The target is a PEGA domain-containing protein from Acidobacteriota, possibly just one domain of it.

Target sequence: MSAQQQPWSGLEIETSFFPLSFFLYLCTPTIVIDGVANRRPWGKHNFQLEPGMHNVKIFFHYLFMSTCGFNQMNIVVQPNCVHRIKYEMGIFMFSPGTIREVPPPYRFQ

Starting minibinder sequence: QPPPTLEEVIKGAKLYIEYLKAFPLPMGKASKEKAIKKLEELIEMGEKAKSEEEKERVKRLIMEYGLSIWAFIGYNEMLIAKGLKPFEELNQ

The predicted pose of the binder on its target:
Amino acid sequence: MSAQQQPWSGLEIETSFFPLSFFLYLCTPTIVIDGVANRRPWGKHNFQLEPGMHNVKIFFHYLFMSTCGFNQMNIVVQPNCVHRIKYEMGIFMFSPGTIREVPPPYRFQ
Amino acid sequence: QPPPTLEEVIKGAKLYIEYLKAFPLPMGKASKEKAIKKLEELIEMGEKAKSEEEKERVKRLIMEYGLSIWAFIGYNEMLIAKGLKPFEELNQ
Repeated sequence: MSAQQQPWSGLEIETSFFPLSFFLYLCTPTIVIDGVANRRPWGKHNFQLEPGMHNVKIFFHYLFMSTCGFNQMNIVVQPNCVHRIKYEMGIFMFSPGTIREVPPPYRFQ
Repeated sequence: QPPPTLEEVIKGAKLYIEYLKAFPLPMGKASKEKAIKKLEELIEMGEKAKSEEEKERVKRLIMEYGLSIWAFIGYNEMLIAKGLKPFEELNQ
């Protein structure tokens, strides 16, 4: 019936890792949106943002690595749309995670 | 995302043992054998765990040890890429 009550604009950001790297569950990724850091567990998180261009950086910390798996992207947020981003960390410590937009965005009205 | 179950962590650790066996990683032979043996011991502890407290403790031990192996490999890969000698021993 009613999935939601009010339109908003922003991002759904999913952070994940390859199953072989199961131990990464013990780490907590940091999602940086326009310079503002947000520590969030692995999984899906919603961020309300003004329409326009935004920068997203994702990494996690472990031991001597302050920005393990670092990657970033820019994305244009359309009014009344929730765009989806997926980040996935692989098996190699010094490789960036992959980051990409997952179409289609969810559109209100 | 919900925390992994002990069963899921054990499956992951068994896959990681196969990865350690199958690939030429920047580890000394003794360190690779030590890592595999320790993971097998922790897996056995998890399979024998009876209380929920024991299961949670072993689950965390497996994950923490897995991270230490991963970091050891990663750091050695970085040293090799910089033309430096890798560490030969995984210290626990």

All structures and binding changes here are a model's predictions for each variant, not measurements.

## Round 1: Y16H

Y16, in the binder's first helix, rests against target L20 and F23. Does Y16H reduce predicted binding? Yes, it reduces it sharply. The model no longer places the binder with confidence. Histidine is smaller and more polar than tyrosine, and probably covers these hydrophobic side chains poorly.

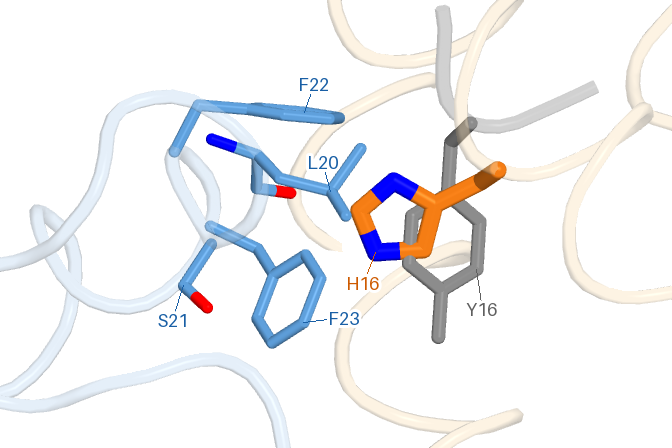
Y16H near target L20, S21, F22 and F23, with the old side chain gray, the new one orange and target residues blue. Here and below, any dashes link polar atoms that lie close in one sampled model; the discussion ignores those that don't recur across predictions.

## Round 2: F87K

Binder F87 lies in a loop and makes no lasting contact with the target. Will the target be bound less tightly in the model after F87K? No, about equally tightly. Lysine also stays off the target, which may explain the indifference. The starting design remains the running best.

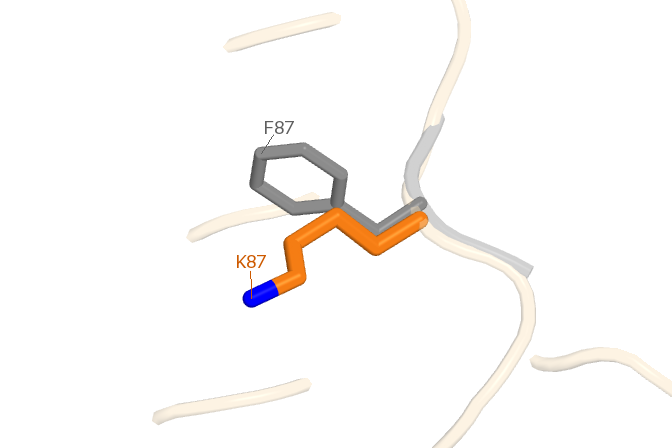
F87K, with no target residue near enough to draw.

## Round 3: Q1M, L15R and Y19F

Consider Q1M, L15R and Y19F together. The binder's terminal Q1 grazes target Y25, W42 and G43. In the first helix, L15 brushes target L20, while Y19 lies against target L20 and I91. Do the edits raise, lower or preserve predicted binding? They raise it, and all three enter the running best.

M1 now nestles against target F17 and W42 and forms a backbone-to-backbone hydrogen bond with W42. F19 keeps tyrosine's partners and adds target F92, R15 still only brushes L20, and binder E77 meets target F94. Extra hydrophobic contact is a plausible cause, but no single edit can take the credit.

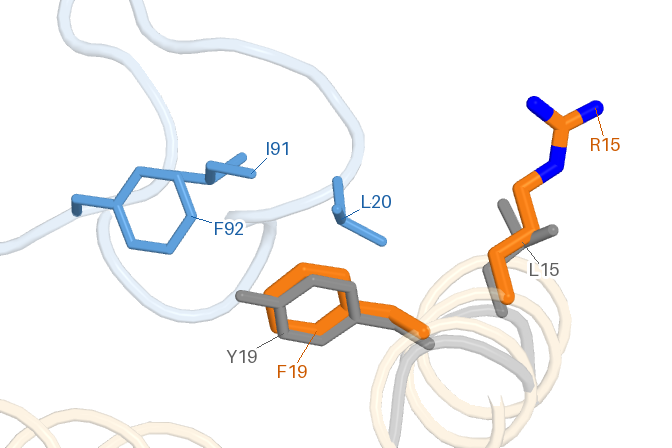
Y19F and L15R with target L20, I91 and F92.

## Round 4: L67Y

L67, in the binder's third helix, sits among target F23, L26, C27 and Y62. Does L67Y weaken the computed binding? Yes, by a wide margin. No reliable binding arrangement emerges. A long, rigid ring tipped with a hydroxyl probably cannot fit the largely nonpolar space that leucine fills.

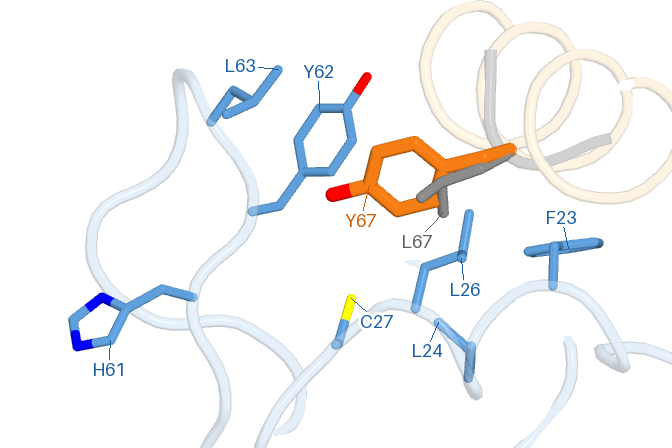
L67Y among target F23, L24, L26, C27, H61, Y62 and L63.

## Round 5: V9I, L25F and G74N

Binder V9, in the first helix, contacts target F22. The binder's loop residue L25 skims target F92, and G74 in its third helix lightly meets target F64, M93 and F94. Is the target expected to be held less tightly after V9I, L25F and G74N? Yes, much less tightly. The binder's placement becomes uncertain. Each edit adds bulk, so crowding is possible, but their effects cannot be separated.

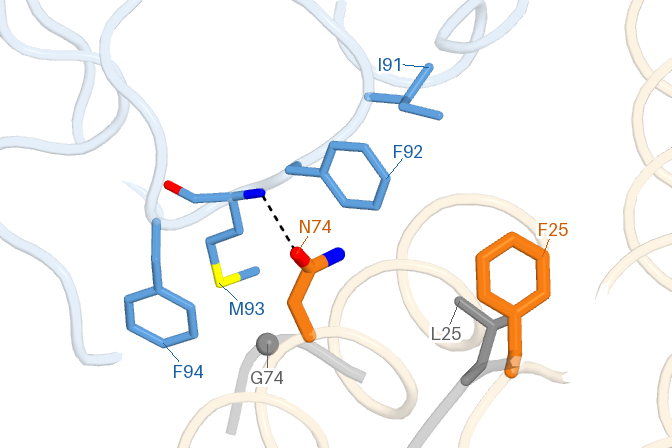
G74N and L25F with target I91, F92, M93 and F94.

## Round 6: F19S

Consider F19S, at the binder ring that lies against target L20, I91 and F92. Does predicted binding rise, fall or hold? It falls steeply. The model finds no dependable way to dock the variant. Small, polar serine presumably leaves this hydrophobic patch uncovered.

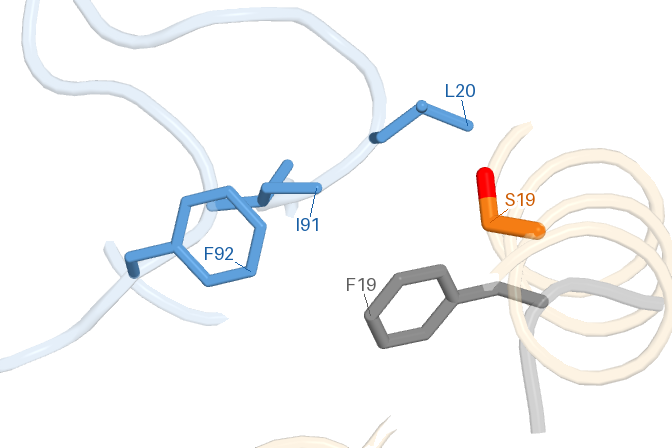
F19S beside target L20, I91 and F92.

## Round 7: F19I

F19I puts a branched hydrophobic side chain in place of the same binder ring, next to target L20, I91 and F92. Does it reduce modelled binding? Yes, greatly. Again the complex is uncertain. Hydrophobicity alone seems insufficient, though isoleucine's branching near the backbone may also suit the helix poorly.

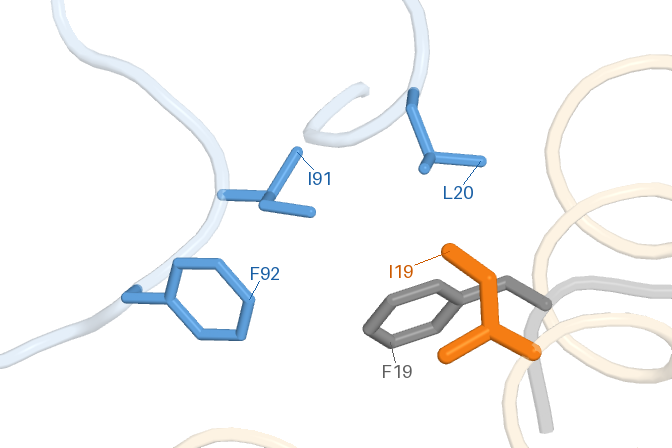
F19I beside target L20, I91 and F92.

## Round 8: F19L

Leucine generally sits comfortably in helices. Will the predicted grip loosen when F19L replaces the binder ring touching target L20, I91 and F92? Yes, considerably. L19 only grazes L20 and loses the other partners. Since tyrosine and phenylalanine both reach from L20 to I91, while serine, isoleucine and leucine all fare badly, the position seems to need an aromatic ring's length and flat face.

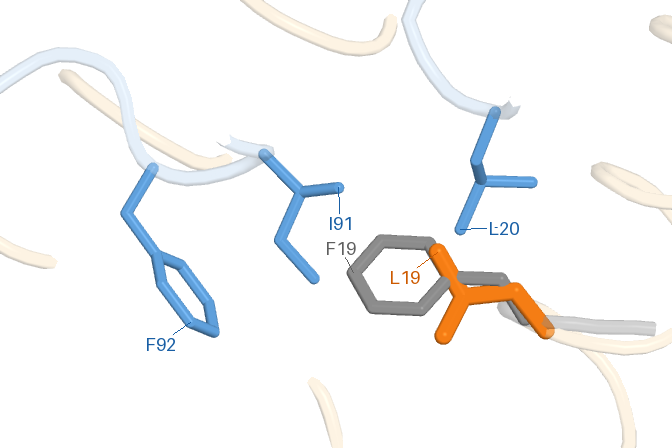
F19L beside target L20, I91 and F92.

## Round 9: A13Y

Consider A13Y in the binder's first helix, where alanine touched target F22 in the starting design. Does it raise, lower or preserve computed binding? It lowers it drastically. The model cannot settle on a bound position. Tyrosine probably takes up room that F22 needs against the helix.

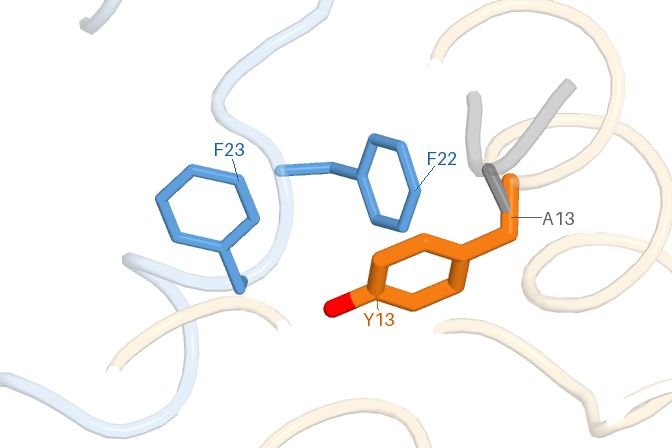
A13Y near target F22 and F23.

## Round 10: F87K

F87K returns, now on the design carrying the round 3 edits, where binder F87 still has no persistent target contact. Does it reduce predicted binding? No, it increases it, and K87 joins the running best. The lysine makes no lasting contact either, so contacts do not explain the gain. The contrast with round 2 suggests a dependence on the rest of the binder, or variability in the prediction.

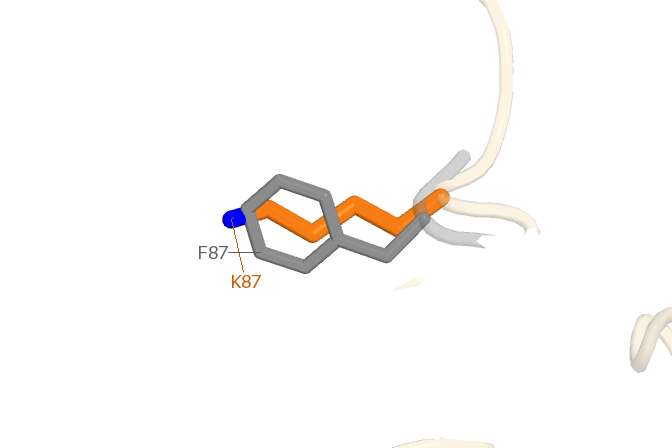
F87K, with no target residue within drawing range.

## Round 11: P3H, A13V and G66N

Binder P3, in the opening loop, leans on target Y25. Binder A13 lies by target F22, and G66 in the third helix just reaches target F23. Will the modelled complex be looser after P3H, A13V and G66N? Yes, far looser.

H3 only skims Y25, V13 contacts F22, and N66 presses against F22 and F23. Meanwhile binder V9 and I62 lose target F22, and binder M63 loses Y25. The larger side chains may push the target out of its seat, although no one edit can be blamed.

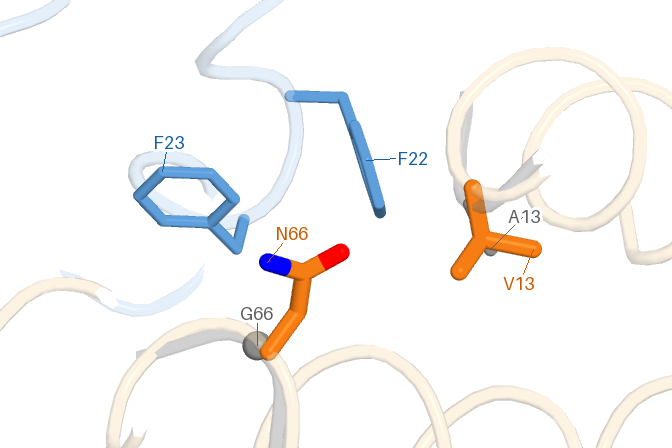
G66N and A13V with target F22 and F23.

## Round 12: P4M

Consider P4M, at another binder loop proline that rests on target Y25. Does predicted binding strengthen, weaken or stay level? It weakens.

M4 keeps Y25 and adds target F22, while binder E64 gains target L26 and binder E77 gains target F92. However, binder M1 loses its hold on target F17 and W42, hydrogen bond included. Proline's rigidity may be what aims the binder's terminus at that site.

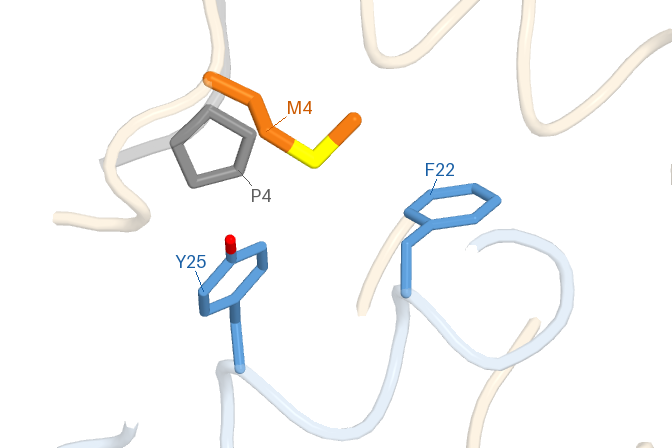
P4M near target F22 and Y25.

## Round 13: W70Q

W70, in the binder's third helix, contacts target F23, L24, F60, Y62 and M93 and hydrogen bonds to the backbone of target I91. Does W70Q reduce predicted binding? No, it increases it, and Q70 is carried into the running best.

Q70 itself lies against target S21. Binder L67 gains target L24 and M93, and binder A71 gains target F94. In exchange, binder F19 and F23 lose target F92, and binder I62 loses target F22. Removing the bulky ring may let the helix settle closer to the target, with L67 taking over part of tryptophan's role. A residue with many contacts can still be worth replacing.

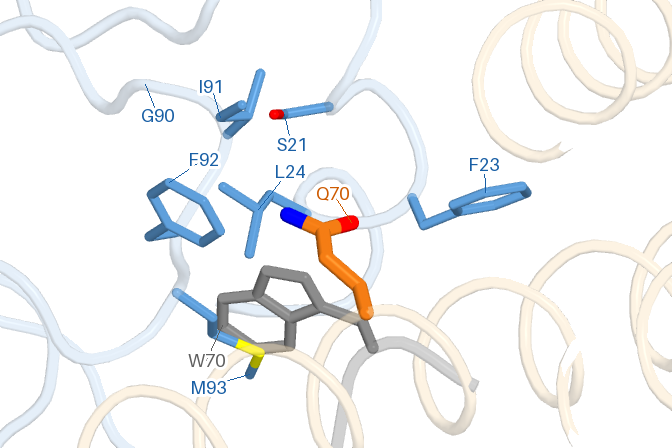
W70Q among target S21, F23, L24, G90, I91, F92 and M93.

## Round 14: E64K

Binder E64, in the third helix, now touches target L26. Will the target be bound less tightly in the model after E64K? Yes, much less tightly. The predicted arrangement becomes unreliable. A contact with uncharged leucine does not explain such sensitivity, though reversing the charge might disturb interactions within the binder.

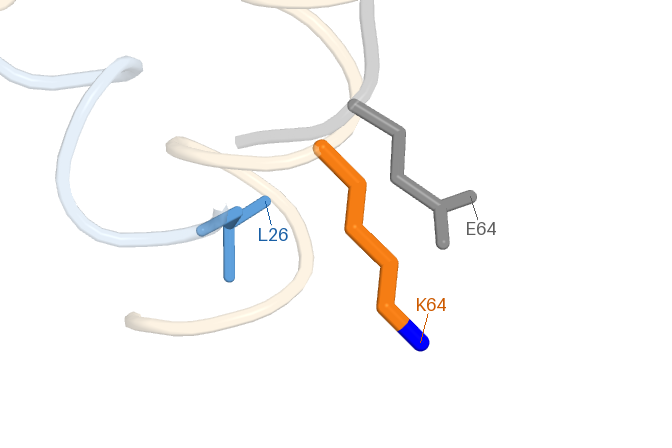
E64K next to target L26.

## Round 15: R15M, L25F and M63I

Consider R15M, L25F and M63I. Binder R15 and L25 make only glancing contact with target L20 and F92, respectively, while M63 in the third helix fits against target F22, F23 and L26. Do the edits raise, lower or preserve expected binding? They lower it severely.

No trustworthy complex results. Shorter, branched isoleucine may fail to follow the surface as flexible methionine does. Yet L25F also appeared in round 5, and none of these edits is tested alone.

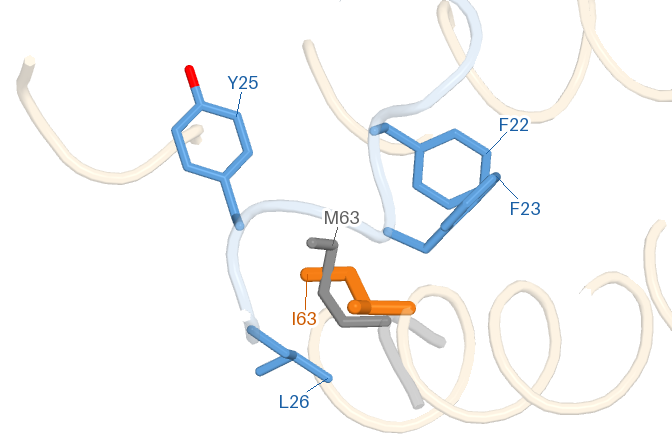
M63I with target F22, F23, Y25 and L26.

## Round 16: P2F

P2, in the binder's opening loop, only brushes target Y25. Does P2F cut predicted binding? Yes, deeply. The model loses confidence in where the binder sits. So light a contact explains little, but proline may help hold neighbouring M1 in position.

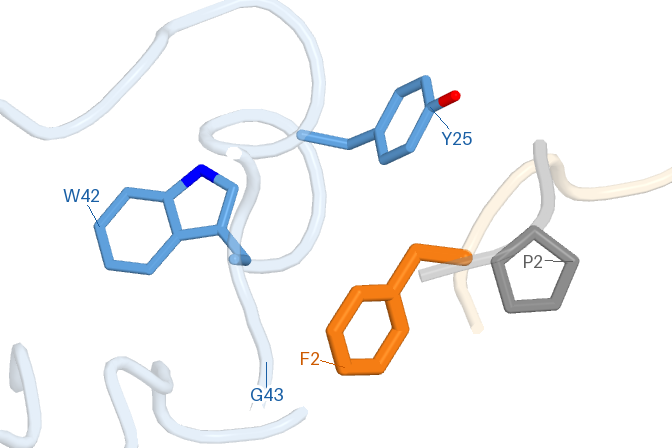
P2F, overlaid on the earlier design's pose, near target Y25, W42 and G43.

## Round 17: P4I

Binder P4 still rests on target Y25. Is the target predicted to be held less tightly after P4I? Yes, far less tightly. The variant has no convincing bound position. Methionine and isoleucine are both hydrophobic and both fall short here, which suggests that proline's ring and backbone constraint are what matter.

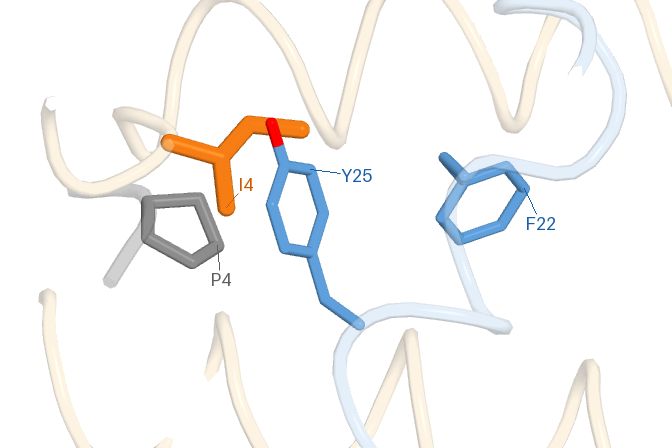
P4I near target F22 and Y25.

## The resulting design

The best design overall comes from round 13 and carries Q1M, L15R, Y19F, W70Q and F87K. Its interface is modelled with confidence, and its predicted binding is far better than the starting design's.

Final sequence: MPPPTLEEVIKGAKRYIEFLKAFPLPMGKASKEKAIKKLEELIEMGEKAKSEEEKERVKRLIMEYGLSIQAFIGYNEMLIAKGLKPKEELNQ

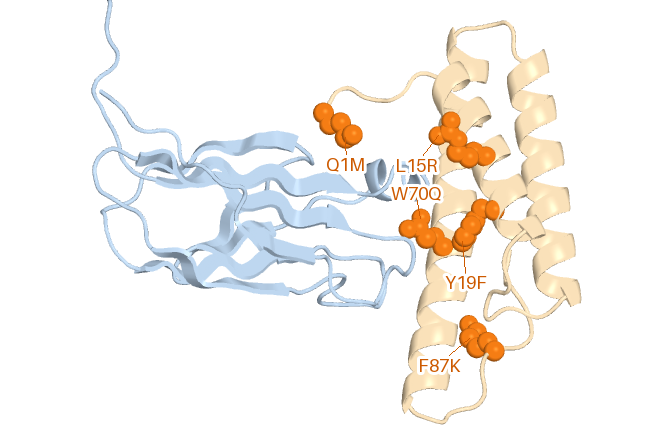
The whole final complex, with the target pale blue, the binder pale orange and side chains that differ from the start as orange spheres.

## What this target wants

The predictions favor a closely fitted, mostly hydrophobic surface around the target's L20 to L26 stretch. From the binder's first helix, that means valine at 9 against target F22, tyrosine at 16 against L20 and F23, and an aromatic ring at 19 against L20 and I91, with alanine kept at 13.

In the third helix, they favor flexible M63 and compact L67 against target F23 and L26, glutamate at 64, and glutamine over tryptophan at 70. Binder A71, I73, Y75 and E77 cover the target's F92 to F94 loop. At the terminus, M1 reaches target F17 and W42, followed by prolines that lie along Y25. K87 is favored for reasons the contacts do not reveal.

The predictions argue against tyrosine at binder positions 13 and 67, histidine at 16, nonaromatic side chains at 19, lysine at 64 and replacing P2 or P4. Enlarging the binder's glycines at 66 and 74, L25F and M63I also call for caution, although each was tried only alongside other edits.